User: The target is a CorA family divalent cation transporter from Peptostreptococcaceae, possibly a single domain.

Target sequence: MYILNLNTRETIEDFRDKFYVAENSYLILSAPKNLKLLKETLDIDEITFNDCLKFDEITKLDLFDNYDFLSLNTFELRDGEAVIEEVNMYLSDNFILVVVNEEHFLFEFVKNIILKNSKLDNNPVINLFKINY

Starting antibody Fv, numbered sequentially along each chain: VH: EVQLQESGPSLVKPSQTLSLTCSVTGDSITRNYWSWIRKFPGNKLEYMGYISRRGRTEYHPSLKSRISITRDTSKNQYYLQLNSVTTEDTATYYCARSQPGYWGQGTSVTVSS VL: DIVLTQSPATLSVTPGDSVSLSCRASQSVGKNLHWYQQKSHESPRLLIKYANQRVSGIPSRFSGSGSGTDFTLSINSVETEDFGMYFCQQVNVFPTTFGGGTKLEIK

Backbone model:
């Protein structure tokens, strides 16, 4: 699990404490197996929590009181076989949570964004999140 | 330019409910975090809680059993209710936007019998 | 709760002096620290966010530095309009907490 404070460009290493402060903005990357650790802290509904744990192949955008939930399917080849996997995203007032398997190419992509910090100031999605959401 | 203005009673009796209103102009309360902060005699500040863009609230643990923050988006106002007040709740109360931080001028509330 | 200790409690200076105000946290807050100014009968004004990010419209004579537990607000060449209270706020852990303040006053 990887957590970035978008305001300070600091990674959060001790996330089991009350790290979540409404004034701050966060980019969070989790595998489905680790999502349980965030459920109470981020007020994740049981419906979307369970959707992250099972694959149903349905693309959707659901509006909840505390976040929008986006589920997408991606296609890739692994060992010569087609693999379809979900990307689940939570878009809230002050966080973006990406839930993907560790083997998913987006896991490494988002992990690099968090650890390198090199593109955050000019990322149009992150800037829109801070300004307009 | 964003402006916040607190309003409500300046005197409340012990055991009653303190109710304050924050009127916001120059911004929509559906965009940002809106908080209540109080300053006690002696200049000690306490962050009481907030209401988010989507109406989610979080409260200081010491106040959780007796505080409520609500809003009316049609009036562009948000509210503080603090139940069962004591003289220890005597303070100047501020409403504030979080990002970037703009504070109201504050309203002085005395809890006295 | 994270305790923020500000020092000195009062700082007496002449306009034109350069000053530094200290804020110490009881545990690391990273860069999650804000600085405010409050003059008598006025709203608090955010000066510096996240340790060192000056807010738009704040004069360049104000600057912030530090991370972890030790933070400094610096004012180069104090002007008469700068006298008042200064306080820090940590935004690393909820509940967010404030320092006791430093009063900047004319000598």
């Amino acid at each position: 699990m990887y957590i970035l404070n978008l305001n300070t460009r600091e990674t959060i290493e001790d996330f089991r404490d009350k790290f979540y402060v409404a004034e701050n903005s966060y980019l969070i990357l989790s595998a489905p197996k680790n999502l349980k650790l965030l459920k109470e802290t981020l007020d994740i509904d049981e419906i979307t929590f369970n959707d992250c744990l099972k694959f149903d192949e349905i693309t959707k955008l659901d509006l909840f009181d505390n976040y929008d939930f986006l589920s997408l399917n991606t296609f890739e080849l692994r060992d010569g076989e087609a693999v379809i996997e979900e990307v689940n995203m939570y878009l809230s007032d002050n966080f973006i949570l990406v839930v993907v398997n560790e083997e998913h190419f987006l896991f490494e992509f988002v992990k690099n964004i968090i650890l390198k910090n090199s593109k955050l100031d000019n990322n149009p999605v992150i800037n829109l999140f801070k300004i307009n959401y | 330019e964003v402006q916040l203005q607190e309003s409500g009673p300046s005197l409340v009796k012990p055991s009653q409910t303190l109710s304050l209103t924050c009127s916001v102009t120059g911004d929509s309360i559906t965009r940002n975090y809106w908080s209540w902060i109080r300053k006690f005699p002696g200049n000690k500040l306490e962050y009481m809680g907030y209401i988010s863009r989507r109406g989610r609230t979080e409260y200081h643990p010491s106040l959780k059993s007796r505080i409520s923050i609500t809003r009316d988006t049609s009036k562009n106002q948000y509210y503080l209710q603090l139940n069962s007040v004591t003289t220890e709740d005597t303070a100047t109360y501020y409403c504030a936007r979080s990002q970037p931080g703009y504070w109201g001028q504050g309203t002085s509330v005395t809890v006295s019998s | 709760d994270i305790v923020l200790t500000q020092s000195p409690a009062t700082l007496s200076v002449t306009p034109g002096d350069s000053v530094s105000l200290s804020c110490r946290a009881s545990q690391s807050v990273g860069k999650n620290l804000h600085w405010y100014q409050q003059k008598s009968h006025e709203s608090p004004r955010l000066l510096i966010k996240y340790a060192n990010q000056r807010v738009s419209g704040i004069p360049s004579r104000f600057s912030g530095s530090g991370s972890g537990t030790d933070f400094t607000l610096s004012i180069n060449s104090v002007e008469t309009e700068d006298f008042g209270m200064y306080f820090c706020q940590q935004v690393n852990v909820f509940p967010t907490t404030f320092g006791g303040g430093t009063k900047l006053e004319i000598k």

Expert: All structures and binding outcomes here are computer predictions, not measurements.

User: Heavy R56 in CDR-H2 rests against target N66. Light Y50 in CDR-L2 hydrogen-bonds to target N7, N24 and the E23 backbone. Is heavy R56Q with light Y50K worth synthesizing for tighter binding?

Expert: No, it is predicted to bind far worse, with no reliable placement on the target. Losing the tyrosine's network is a plausible cause, but neither substitution is tested alone.

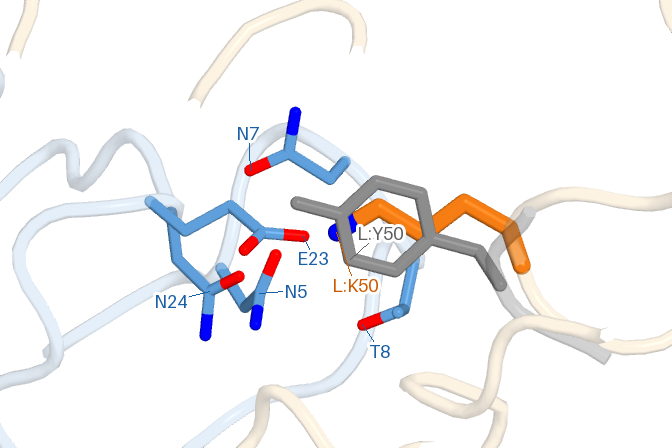
Light Y50K overlaid near target N7, E23 and N24, with the old side chain gray, the new orange and target residues blue. Each close-up shows one of several predicted models, with close polar atoms joined by dashes; some don't hold up in repeat predictions, and the text doesn't count them.

User: The backbone of light V91 in CDR-L3 hydrogen-bonds to target N24. Does V91T make the binder less effective?

Expert: Yes, much less in the prediction, and its position becomes uncertain. A backbone bond doesn't explain that. Threonine is similar in shape, so its hydroxyl may be unwelcome here.

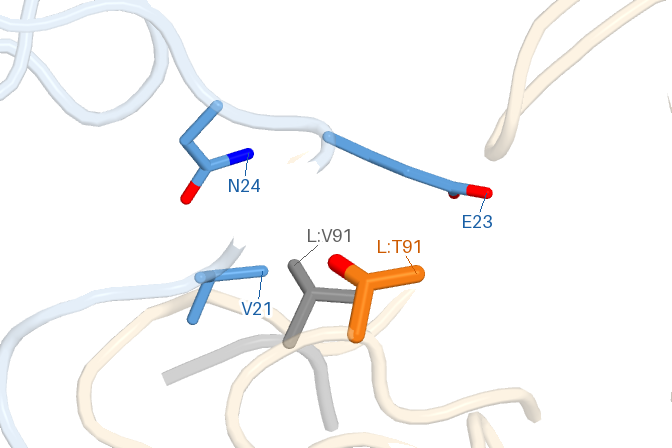
Light V91T near target V21, E23 and N24.

User: Heavy R53 in CDR-H2 salt-bridges target D93 and touches Y133. Light F94 grazes target K18, Y20 and V21. How would you classify heavy R53I with light F94M?

Expert: Neutral for predicted affinity. I53 only brushes D93, and M94 skims Y20 and V21. The salt bridge seems dispensable, unless the substitutions offset each other.

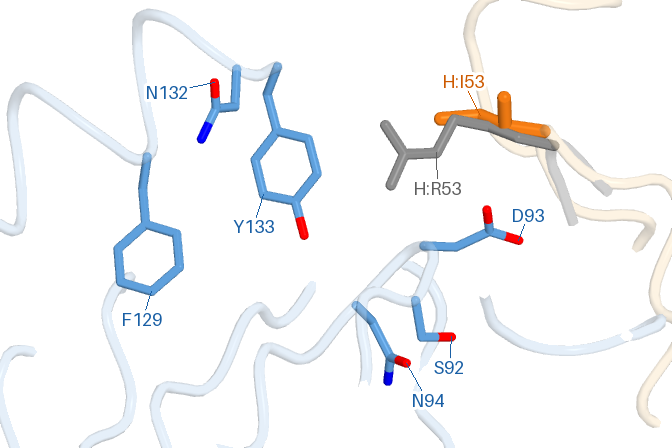
Heavy R53I near target D93 and Y133.

User: Would heavy R56L, changing the residue against target N66, be preferred over the current lead?

Expert: No, the starting design is predicted to bind better. Leucine leaves N66 and hardly reaches target D43. A positive charge probably suits this acidic neighborhood more than a hydrocarbon does.

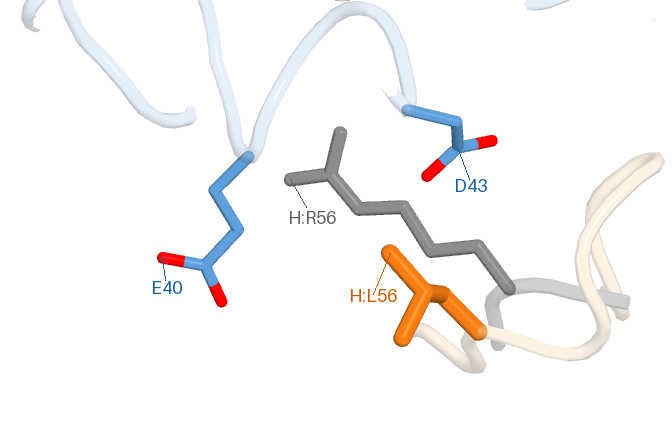
Heavy R56L near target E40 and D43.

User: Would heavy R53P, replacing the arginine paired with target D93, make the binder better?

Expert: Probably, yes. Predicted binding improves, and this becomes the current lead. Proline still packs against D93, without the salt bridge or the Y133 contact. Its ring may hold CDR-H2 in a favorable shape.

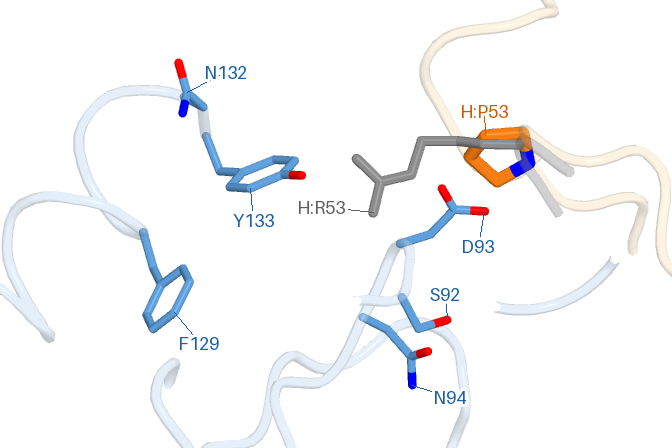
Heavy R53P near target D93, N94 and Y133.

User: Heavy S98 in CDR-H3 hydrogen-bonds to target E23, and light V91 has its backbone bond to N24. Is binding better with heavy S98L and light V91A?

Expert: No, it is modelled as far worse. A91 keeps the backbone bond, but L98 scarcely meets E23, and light N32 loses target N5. Leucine could be too bulky, alanine too small, or both.

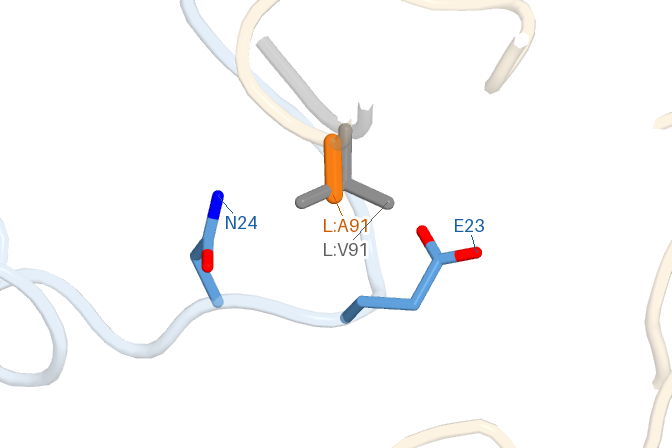
Light V91A beside target E23 and N24.

User: Is heavy S98A, removing the hydroxyl that bonds to target E23, worth making?

Expert: Probably not; predicted binding looks unchanged, so serine stays. Alanine sits against A22 and E23, suggesting that a small side chain can do without the hydrogen bond.

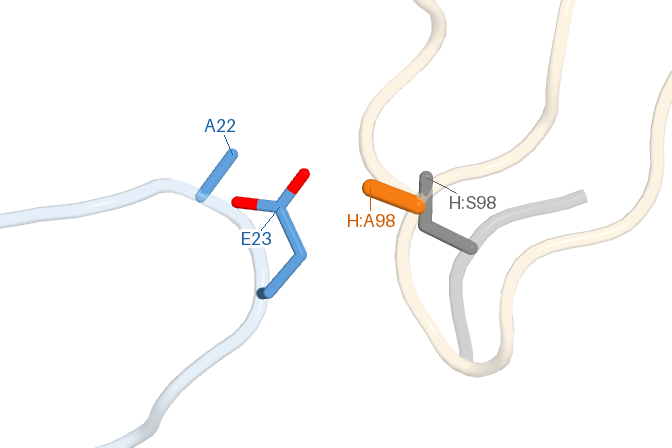
Heavy S98A beside target A22 and E23.

User: Light V93 in CDR-L3 lightly touches target K18 and V21. Does V93D make the binder less effective?

Expert: Yes, it is expected to bind less well. Aspartate brushes K18 without forming a salt bridge and loses V21. It may pay for shedding water and get little back.

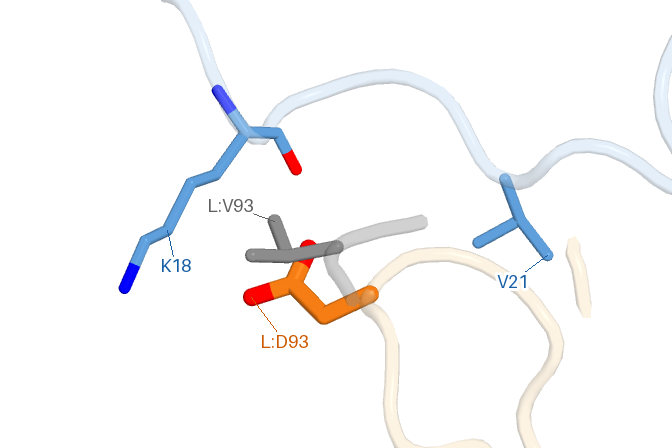
Light V93D near target K18 and V21.

User: Heavy Y33 in CDR-H1 lies against target A22 and E23. Heavy R54 in CDR-H2 salt-bridges target D68 and D93 and packs against N66 and Y67. How would you classify Y33R with R54I?

Expert: Strongly affinity-reducing, by prediction. The binder shifts, with R33 pairing with target D43, I54 lying against it, and heavy P53 leaving D93. Losing R54's salt bridges may release this loop, though Y33R could contribute too.

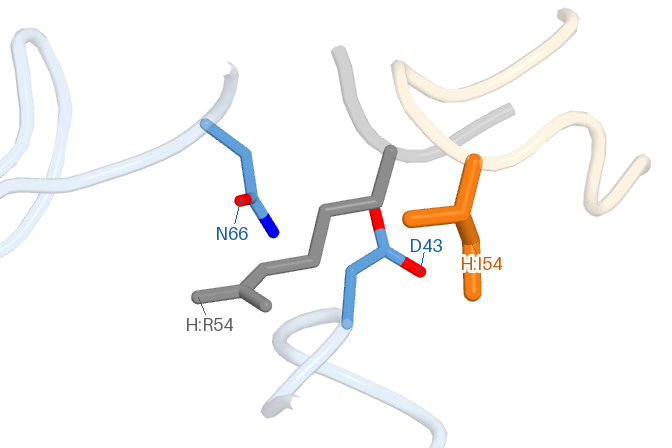
Heavy R54I near target D43 and N66.

User: Heavy P53 and R54 both contact target D93, and R54 also pairs with D68. Would P53L with R54F be preferred over the current lead?

Expert: No, the lead is predicted to bind far better, and the mutant has no dependable pose. Phenylalanine cannot pair with aspartates and leucine lacks proline's rigidity, so either might be responsible.

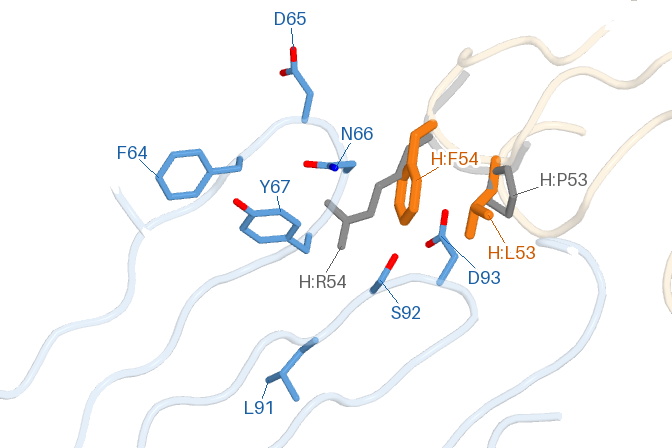
Heavy P53L and R54F overlaid near target N66, Y67 and D93.

User: Would heavy S98G, removing the side chain against target E23, make the binder better?

Expert: Probably not; predicted binding falls sharply. Glycine hardly touches E23, and heavy R56 loses N66. Since alanine is tolerated, the likelier cause is lost packing or a floppier loop, rather than the missing hydroxyl.

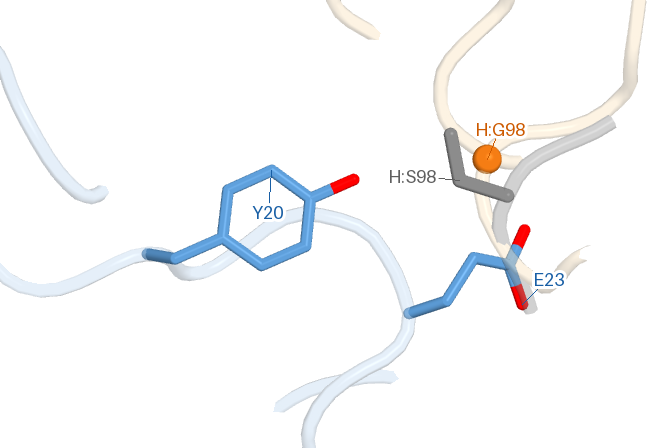
Heavy S98G near target Y20 and E23.

User: Heavy P53 rests on target D93. Is binding better with P53N?

Expert: No, it is computed to be worse. Asparagine only grazes D93, and heavy R54's backbone bond to that residue disappears. S98A loses the same bond harmlessly, so proline's shape may be what matters.

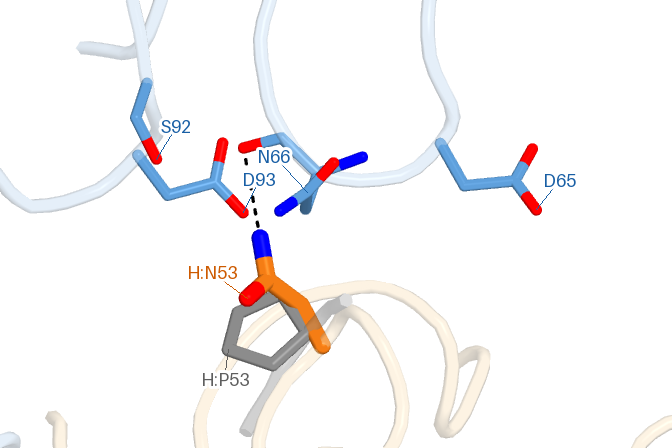
Heavy P53N near target N66 and D93.

User: In CDR-L1, light K31 contacts target T8 and E10, and light N32 hydrogen-bonds to N5. Is K31N with N32T worth synthesizing?

Expert: No, it is predicted to bind far worse. N31 keeps its contacts and adds a hydrogen bond to E10, while T32 loses the bond to N5. Threonine may be too short, or the lost positive charge near E10 may matter.

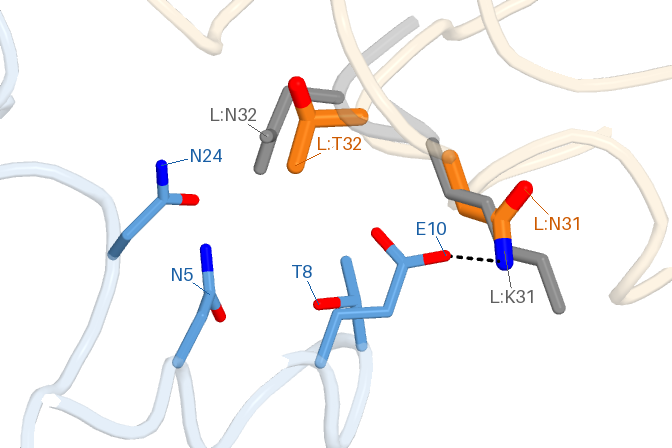
Light K31N and N32T near target N5, T8 and E10.

User: In CDR-H3, heavy S98 bonds to target E23 and heavy Q99 to its backbone. Does S98T with Q99K make the binder less effective?

Expert: No, it is predicted to be about equally effective, and the lead stands. Both new residues pack against E23 without those hydrogen bonds, and lysine forms no salt bridge. Close packing may be enough here.

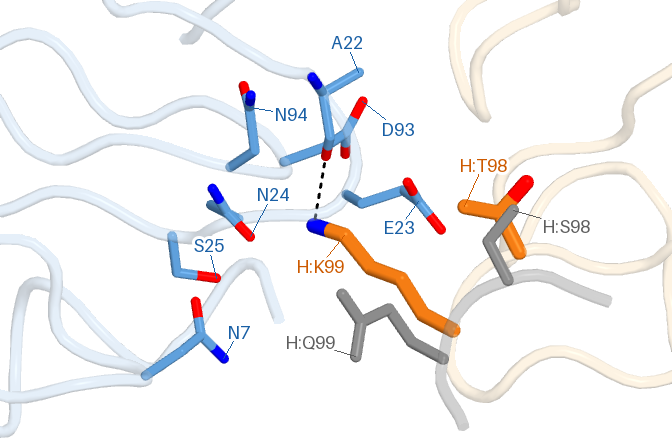
Heavy S98T and Q99K near target A22, E23 and N24.

User: In the current lead, heavy R56 salt-bridges target D43 and touches N66. Nearby heavy E58 has no steady contact. How would you classify R56K with E58K?

Expert: Affinity-enhancing in the prediction, making this the current lead. K56 keeps D43 and N66 and also reaches D65, while K58 just brushes Y20. Heavy Y33 gains a hydrogen bond to target Y20. Extra positive charge may suit this acidic surface, but neither substitution can take the credit alone.

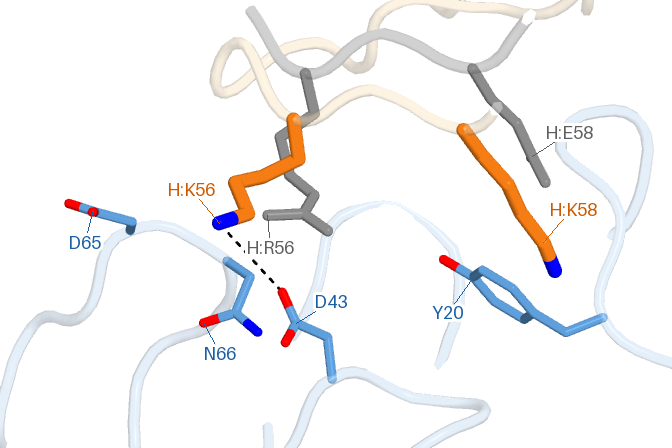
Heavy R56K and E58K near target Y20, D43, D65 and N66.

User: Which design is best overall?

Expert: The one carrying heavy R53P, R56K and E58K. It is predicted to bind far better than the start, with a confidently modelled interface.

Final sequence: VH: EVQLQESGPSLVKPSQTLSLTCSVTGDSITRNYWSWIRKFPGNKLEYMGYISPRGKTKYHPSLKSRISITRDTSKNQYYLQLNSVTTEDTATYYCARSQPGYWGQGTSVTVSS VL: DIVLTQSPATLSVTPGDSVSLSCRASQSVGKNLHWYQQKSHESPRLLIKYANQRVSGIPSRFSGSGSGTDFTLSINSVETEDFGMYFCQQVNVFPTTFGGGTKLEIK

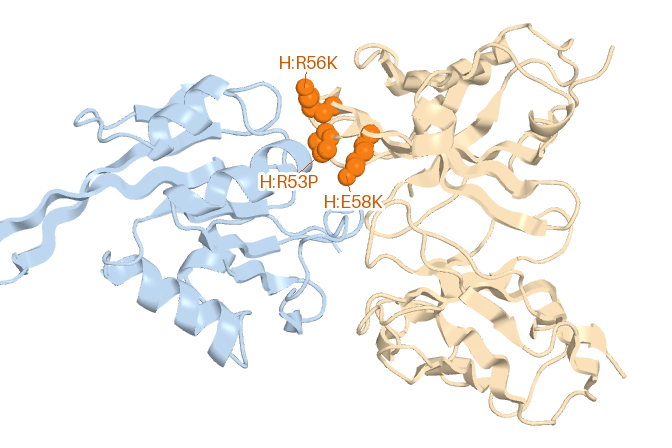
The final complex, with the target pale blue, the binder pale orange and the changed side chains as orange spheres.

User: What does this target want from a binder?

Expert: The predictions favor a positively charged CDR-H2 facing the target's aspartates: arginine at heavy 54 for D68 and D93, lysines at heavy 56 and 58, with K56 meeting D43, and proline at heavy 53 against D93.

Along the target loop from Y20 to N24, they favor tyrosine at heavy 33, a small side chain such as serine or alanine at heavy 98, and valine at light 91. Light Y50, K31 and N32 supply hydrogen bonds to target N7, E10 and N5. The evidence for keeping these three, and heavy Y33 and R54, comes only from modelled contacts and paired substitutions.

The predictions argue against glycine at heavy 98, leucine at heavy 56, asparagine at heavy 53, threonine at light 91 and aspartate at light 93. Hydrophobic replacements for heavy R54 also look risky.